# Designing a minibinder for a DUF952 domain-containing protein

A surface that mixes oily, aromatic and charged side chains poses a chemical dilemma. Covering its nonpolar parts releases water, which is favorable, but covering a polar group carries a cost unless it finds a new partner. A 63-residue minibinder faced that problem on a DUF952 domain-containing protein from the Terrabacteria group.

Target sequence, possibly one domain of the protein: METYHRESAAAREAGITYHLVPVPVWEAAKSTEWYTPEAYEADGFIHCTNGIDQLVDVATMFYVADDREFRVLVLDVSSINSDIRYDDDGQLFPHIYGPLNTSAVVGEFAVSRLDDGTFLSINR

Starting binder: RRRRRRRRLREEFFRRFNRPLERNFRRLMRILRERFGSDPETIEEIEDYLDDIFLSFFPGYFR

Here is the predicted structure of the unmutated complex.
């Protein structure tokens, strides 16, 4: 937990956050002005994570059974047009309350997985 | 212990709102028990960690 809080502080200080998306979803959305994830209607917001180590655990928890490839998007927080809130005690999981303008995406990278679907690391 | 309460909240959430996520969580627990099943204390610690993530990830639902 201390490593995750250190990573969260570093991301917040750098003005960035991370968002996990299946590759087919992002390939369809990245040339458009606005993006919403598949769970947006059900969740009511876009999930972000303020640390790579934490993101790997979140990815496994929510996507271990999903056979698609995934991408991690690096978001510039100051460029996000919708309201972003840090509702959890550790500020580990920012939530964007509205669609994401794709102009806020400033980087992306792949993730590695084991054969059983668990996520191992982010390939930078 | 808070462990029972948190697990009841997660299970209620799956039942009411997100049954596909329940199947994914069950698969994850099966994987973890296959890897670490000879050490029940380790399984309990991992499940506690996962519940902490889950409740932090959906804070508006459980406040």
């Amino acid at each position: 937990m201390e490593t995750y809080h250190r990573e969260s502080a570093a991301a917040r200080e750098a003005g960035i956050t991370y968002h996990l998306v299946p590759v087919p979803v992002w390939e369809a959305a990245k040339s458009t002005e606005w993006y919403t994830p598949e769970a947006y209607e059900a969740d009511g917001f876009i999930h972000c994570t303020n640390g790579i180590d934490q993101l790997v655990d979140v990815a496994t928890m929510f996507y271990v059974a999903d056979d698609r490839e995934f991408r991690v998007l690096v978001l510039d927080v100051s460029s996000i047009n919708s309201d972003i809130r840090y509702d959890d005690d550790g500020q580990l999981f920012p939530h964007i309350y509205g669609p994401l303008n794709t102009s806020a995406v400033v980087g992306e990278f792949a993730v590695s997985r084991l054969d059983d679907g668990t996520f191992l690391s982010i390939n930078r | 212990r808070r462990r029972r309460r948190r697990r009841r909240l997660r299970e209620e959430f799956f039942r009411r709102f997100n049954r596909p996520l329940e199947r994914n969580f069950r698969r994850l627990m099966r994987i973890l028990r296959e890897r670490f099943g000879s050490d029940p204390e380790t399984i309990e610690e991992i499940e506690d960690y996962l519940d902490d993530i889950f409740l932090s990830f959906f804070p508006g639902y459980f406040r």

Every structure here was predicted, and every verdict on binding was computed from those structures rather than measured. Each candidate was built on the best design so far, called the baseline, and compared with it. All replacements were in the binder, which initially had no reliable placement on the target.

## Candidate 1

N24I and R35L, both in helix 2, sent computed binding down. Polar side chains became hydrophobic, but neither version could be placed confidently, so contacts offered no explanation.

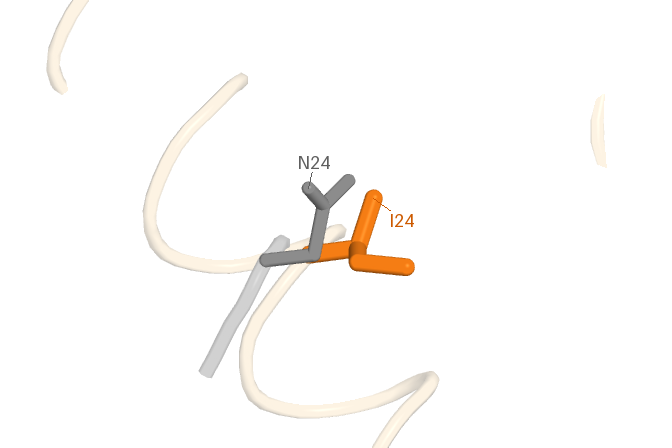
N24I, with the old binder overlaid on the new pose and no target residue close enough to draw; close-ups show old side chains gray, new ones orange and target residues blue. Dashes in these pictures mark polar contacts in a single prediction; the text follows the consensus of the predictions, so the two can differ.

## Candidate 2

R16L in helix 1 and F54L in helix 3 made the design far more likely to bind, by the model. A well-defined complex emerged, with L54 against target M61 and F62, while L16 had no persistent partner. Leucine may have fitted this nonpolar patch better than a rigid ring, or L16 may have helped the fold; their effects were not separated. Both entered the baseline.

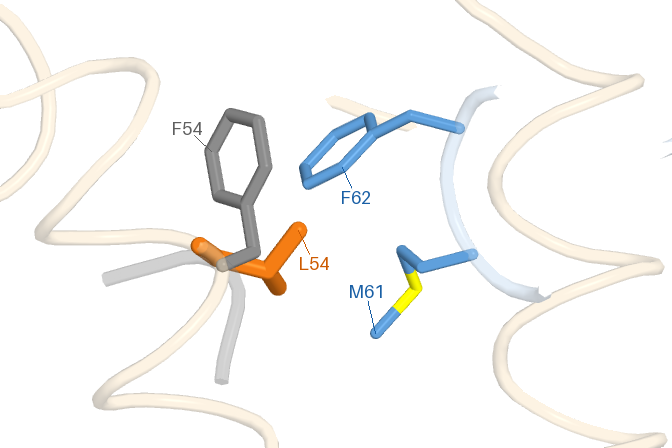
F54L beside target M61 and F62.

## Candidate 3

With I53N in helix 3 and R63N at the tail, the candidate ranked much lower. I53 had nestled among target D57, V58, M61, F62 and F93, whereas R63 had no regular contact. The pose became uncertain, plausibly because a polar amide was ill suited to that largely oily pocket.

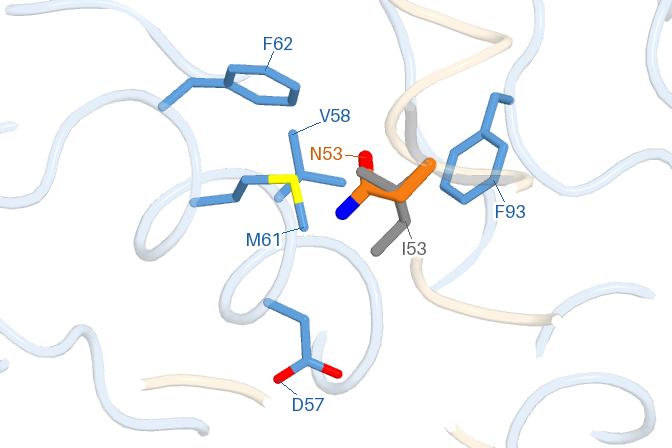
I53N with target D57, V58, M61, F62 and F93.

## Candidate 4

The modelled interface deteriorated after F36L in helix 2 and L50Q in helix 3. F36 had rested against target M1 and Y4, but the smaller leucine only grazed M1. Q50 still met target M61, though with a polar tip. Binder L28 also lost target T60 and M61, and binder I53 lost target D57, suggesting a wider loosening.

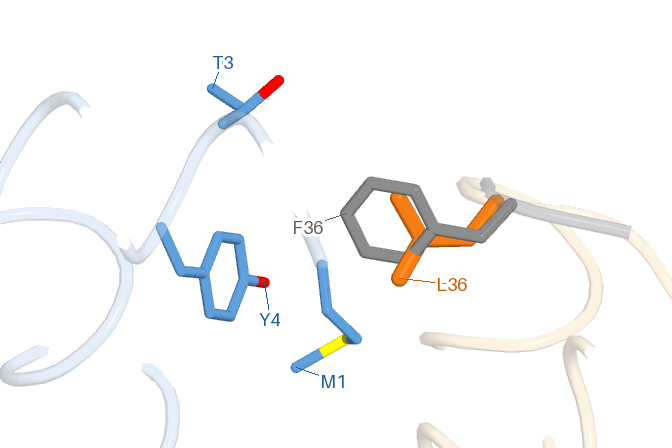
F36L near target M1, T3 and Y4.

## Candidate 5

R35Y in helix 2 and F57I in helix 3 drove computed binding sharply down. R35 had hydrogen-bonded to target Y4, whereas tyrosine lay against target R124. Isoleucine at 57 kept target H47 and F62 but no longer reached V58. Either the missing bond or the reduced coverage could have mattered.

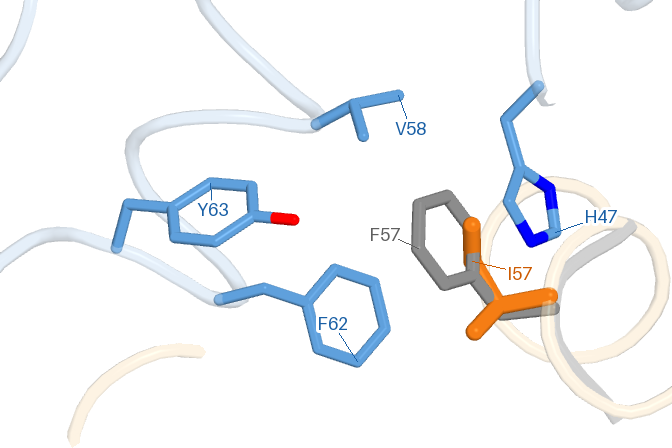
F57I with target H47, V58, F62 and Y63.

## Candidate 6

Binding became far less likely, by the model, with N24V and R27Q in helix 2. N24 had sat against target M61 and hydrogen-bonded to its backbone, which valine's side chain cannot do. R27 had only brushed target T60, V64, D116 and T118. The model could no longer settle on a pose, perhaps for want of the asparagine's anchoring bond.

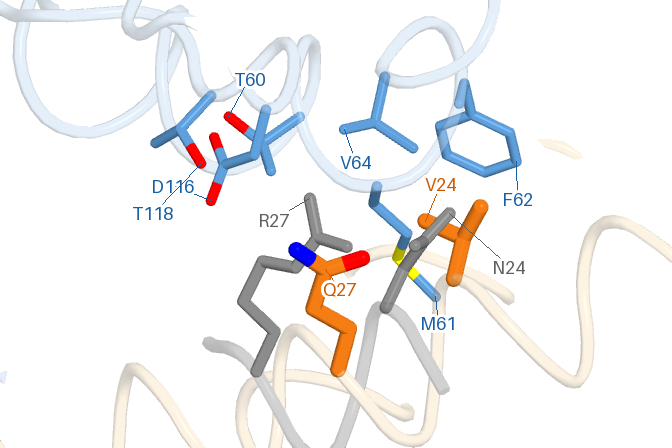
N24V and R27Q near target T60, M61, F62, V64, D116 and T118.

## Candidate 7

The pairing of L28A in helix 2 with F57Y in helix 3 ranked lower. L28 had covered target D57, T60 and M61, but alanine scarcely reached M61. Tyrosine retained target H47 and F62 yet lost V58, so an aromatic ring alone did not preserve the fit. Binder L50 also parted from target M61.

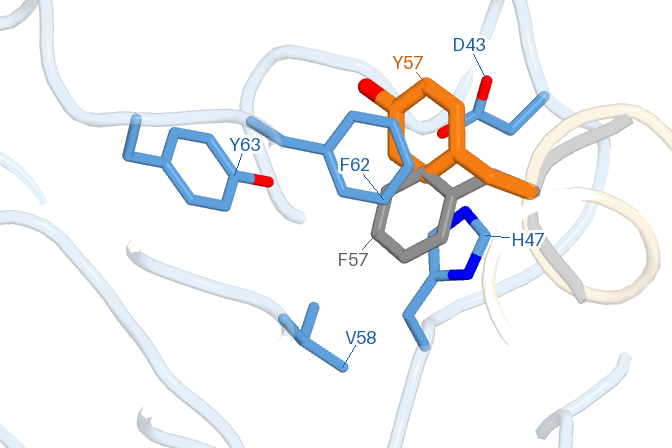
F57Y among target D43, H47, V58, F62 and Y63.

## Candidate 8

Computed binding fell with F25W in helix 2 and I46M in helix 3. Position 25 still met target M61, position 46 still met target M1, and binder L32 gained contact with target Y4. These contacts did not explain the decline.

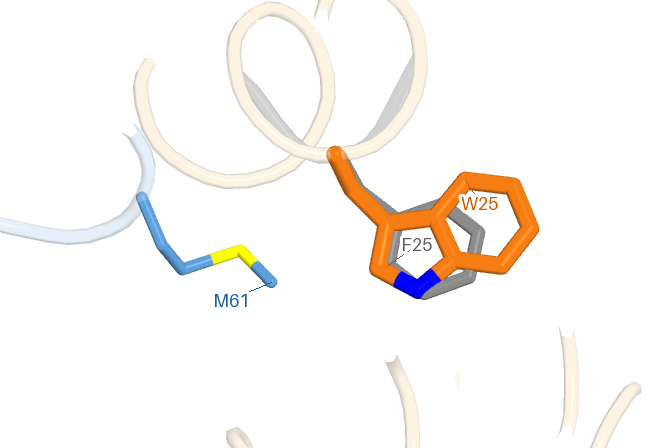
F25W next to target M61.

## Candidate 9

L21V in helix 2 and F57L in helix 3 caused a large deterioration in the modelled interface. Valine preserved the contacts with target M61 and F62. Leucine at 57 held target H47 and F62 but missed V58, and binder S56 lost its side-chain hydrogen bond to target H95. The phenyl ring may have helped position its neighbor.

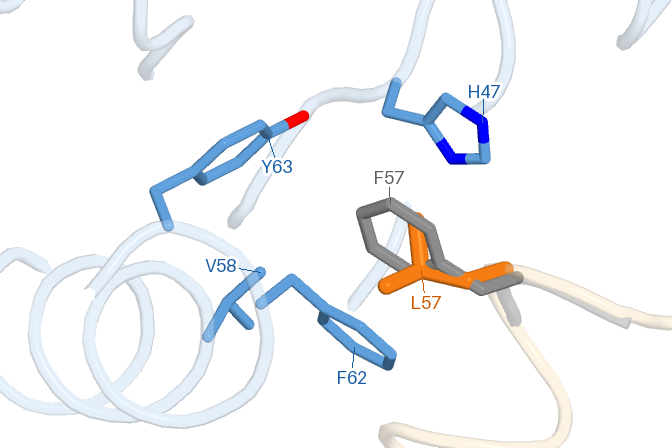
F57L with target H47, V58, F62 and Y63.

## Candidate 10

L28R in helix 2 and I46L in helix 3 left the design less likely to bind, by the model. Arginine kept target D57, T60 and M61 and formed a salt bridge with D57, while position 46 stayed against target M1. Further bridges joined binder R6 to target D89 and binder R27 to target D116.

However, binder L50, I53 and L54 lost target M61, D57 and F62, respectively, and binder D52 approached the similarly charged target D88. The new ion pairs apparently could not offset the poorer packing and repulsion.

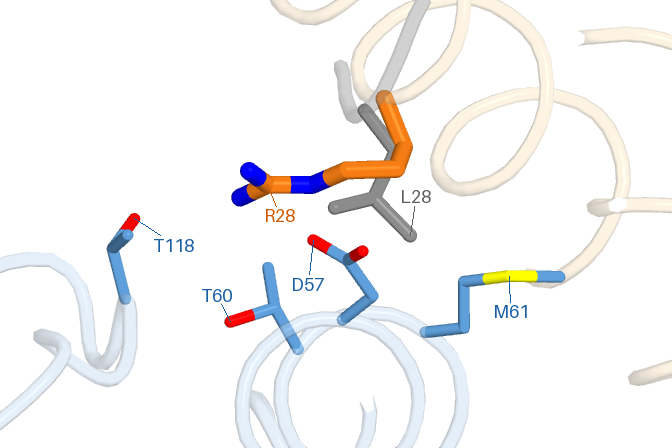
L28R with target D57, T60, M61 and T118.

## Candidate 11

R1S at the N-terminus and D52S in helix 3 raised computed binding. Position 1 had no lasting contact in either form, and position 52 only skimmed target F93 before and after. Binder R35 came near target R124, another positive charge, so the contacts did not account for the gain. Removing an acid from the vicinity of target D88 may have helped, but that was not tested alone. Both serines were carried forward.

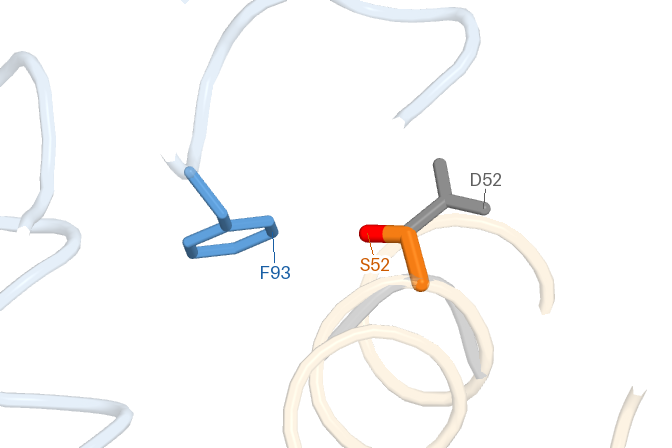
D52S beside target F93.

## Candidate 12

After Y49D and L50E in helix 3, the design ranked far lower. Y49 had spanned target M1, Y4, Q54, D57 and L92, hydrogen-bonding to D57, while L50 had leaned on target M61. No trustworthy pose remained. The acids probably sacrificed nonpolar coverage while bringing negative charge toward target D57.

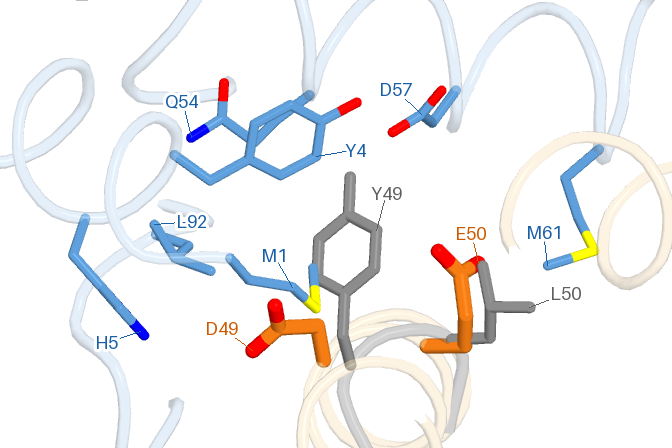
Y49D and L50E, overlaid on the earlier pose, with target M1, Y4, Q54, D57, M61 and L92.

## Candidate 13

F17A in helix 1 and L28A in helix 2 weakened the modelled interface. Position 17 had no consistent target partner either way. Shortening L28 again gave up target D57 and T60 and left only a slight touch on M61, which binder F25 lost as well. Binder R27 and L32 picked up target T60 and D57, respectively, apparently without compensating.

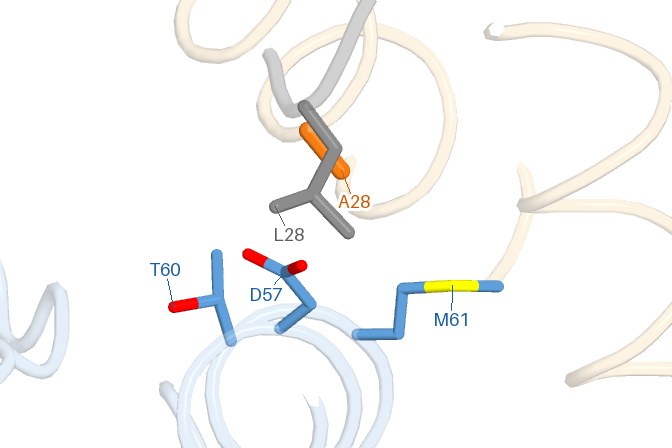
L28A with target D57, T60 and M61.

## Candidate 14

Computed binding dropped steeply with P20A and L28A in helix 2. Neither residue at 20 engaged the target, and A28 again merely grazed target M61. Binder E45 lost target M1, and binder L50 lost target M61. Proline may have helped shape the start of the helix, which could explain the size of the fall.

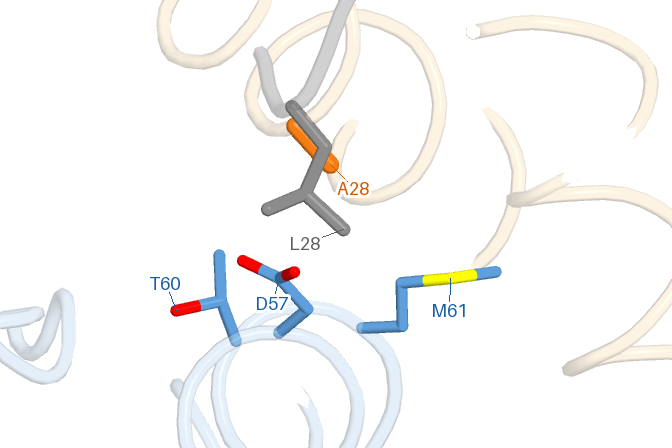
L28A near target D57, T60 and M61.

## Candidate 15

The model judged binding less likely with R4A in helix 1 and L28A in helix 2. Position 4 made no sustained contact, and A28 shed most of leucine's reach. Binder R27 gained target T60, but binder L50 lost target M61. Although L28A was never tested alone, its declines alongside different partners suggested that leucine's bulk mattered.

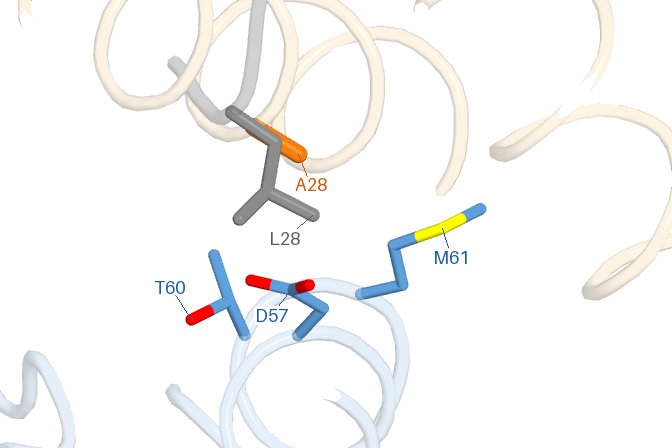
L28A facing target D57, T60 and M61.

## Candidate 16

E45K and S56R, both in helix 3, ranked much lower. E45 had lain against target M1, which lysine hardly reached. S56 had met target F93 and hydrogen-bonded to H95 through both backbone and side chain. Arginine still bonded to H95, and added a bond to the F93 backbone and a salt bridge with target D88, but the binder's backbone bond to H95 disappeared. A small residue may have allowed a closer approach, though the charge reversal at 45 could also have been responsible.

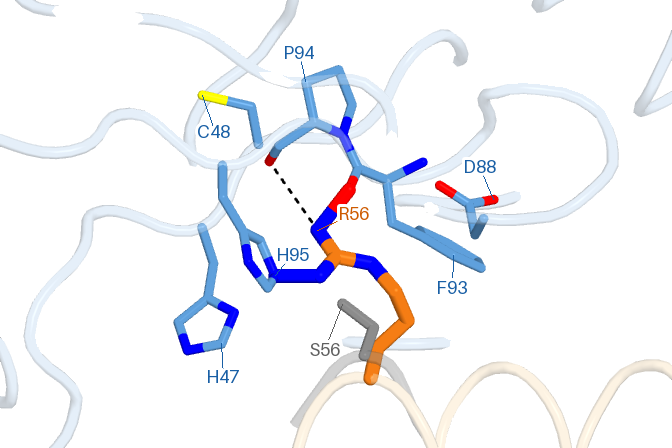
S56R with target H47, D88, F93 and H95.

## Candidate 17

The modelled interface deteriorated markedly with F36I in helix 2 and I46W in helix 3. Isoleucine at 36 lost target M1 and Y4, and binder R35 no longer hydrogen-bonded to Y4. Tryptophan strengthened a marginal contact with target M1, and R35 moved away from target R124, but these changes seemingly could not replace the ring's contribution.

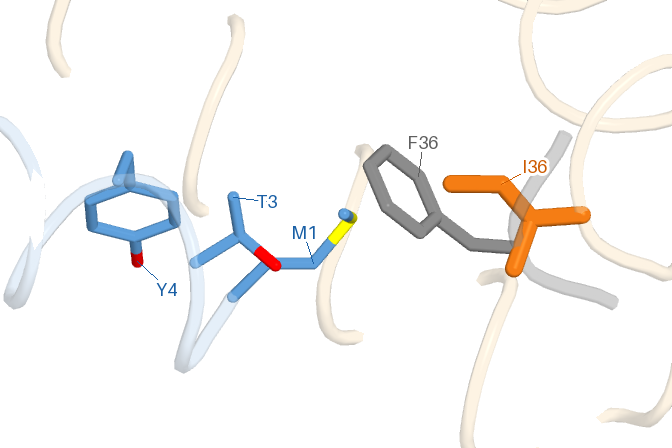
F36I near target M1, T3 and Y4.

## Candidate 18

E45H and Y49I in helix 3 brought computed binding far down. The complex could not be placed reliably, leaving no dependable substitute for E45's contact with target M1 or Y49's broad footprint. Isoleucine lacks both tyrosine's ring and its hydroxyl for bonding to target D57, so hydrophobicity alone was probably insufficient.

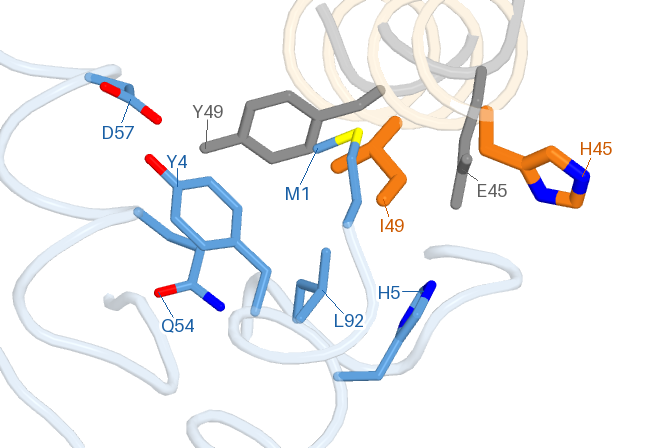
Y49I and E45H, overlaid on the earlier pose, with target M1, Y4, Q54, D57 and L92.

## Candidate 19

With F25I in helix 2 and F57S in helix 3, the design was far less likely to bind, by the model. Position 25 kept target M61, but serine at 57 retained only target F62, losing H47 and V58. The small polar group presumably left uncovered the surface that the ring had shielded.

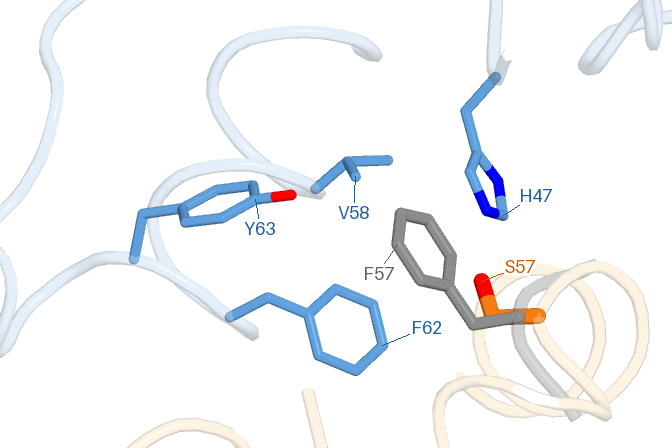
F57S with target H47, V58, F62 and Y63.

## What this target wants from a binder

The overall best was candidate 11, carrying R1S, R16L, D52S and F54L. It ranked far higher than the start and had a confidently predicted interface.

Final binder: SRRRRRRRLREEFFRLFNRPLERNFRRLMRILRERFGSDPETIEEIEDYLDSILLSFFPGYFR

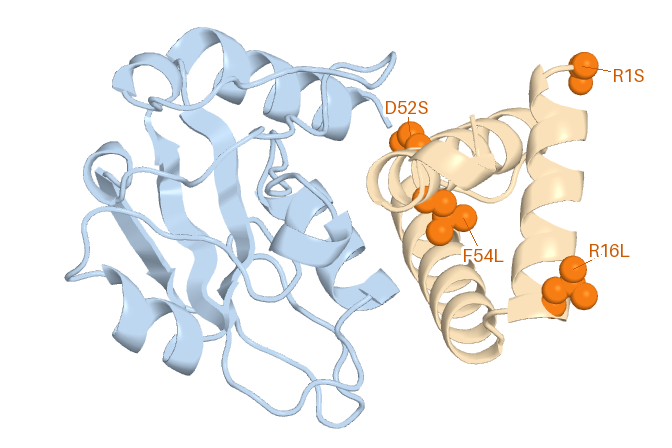
The final complex, with the target pale blue, the binder pale orange and side chains that differ from the start as orange spheres.

Because replacements came in pairs, the preferences at individual positions are inferences. The predictions favored a nonpolar face on helices 2 and 3 around target M61 and F62, built from binder L21, F25, L28, L50, I53, L54, F57 and the loop residue F58. Shape appeared to matter too: of the residues tried at binder position 57, only phenylalanine reached target V58. Near target M1 and Y4, the model preferred the rings of binder F36 and Y49.

The favored hydrogen bonds ran from binder N24 to the target M61 backbone, R35 to target Y4, Y49 to target D57, and the compact S56 to target H95. Binder R2 added a salt bridge with target D89, and a neutral serine at binder position 52 was compatible with better computed binding.

The predictions argued against shrinking binder L28, replacing the interface rings, putting polar or acidic groups into the oily center, and gaining salt bridges at the expense of close packing.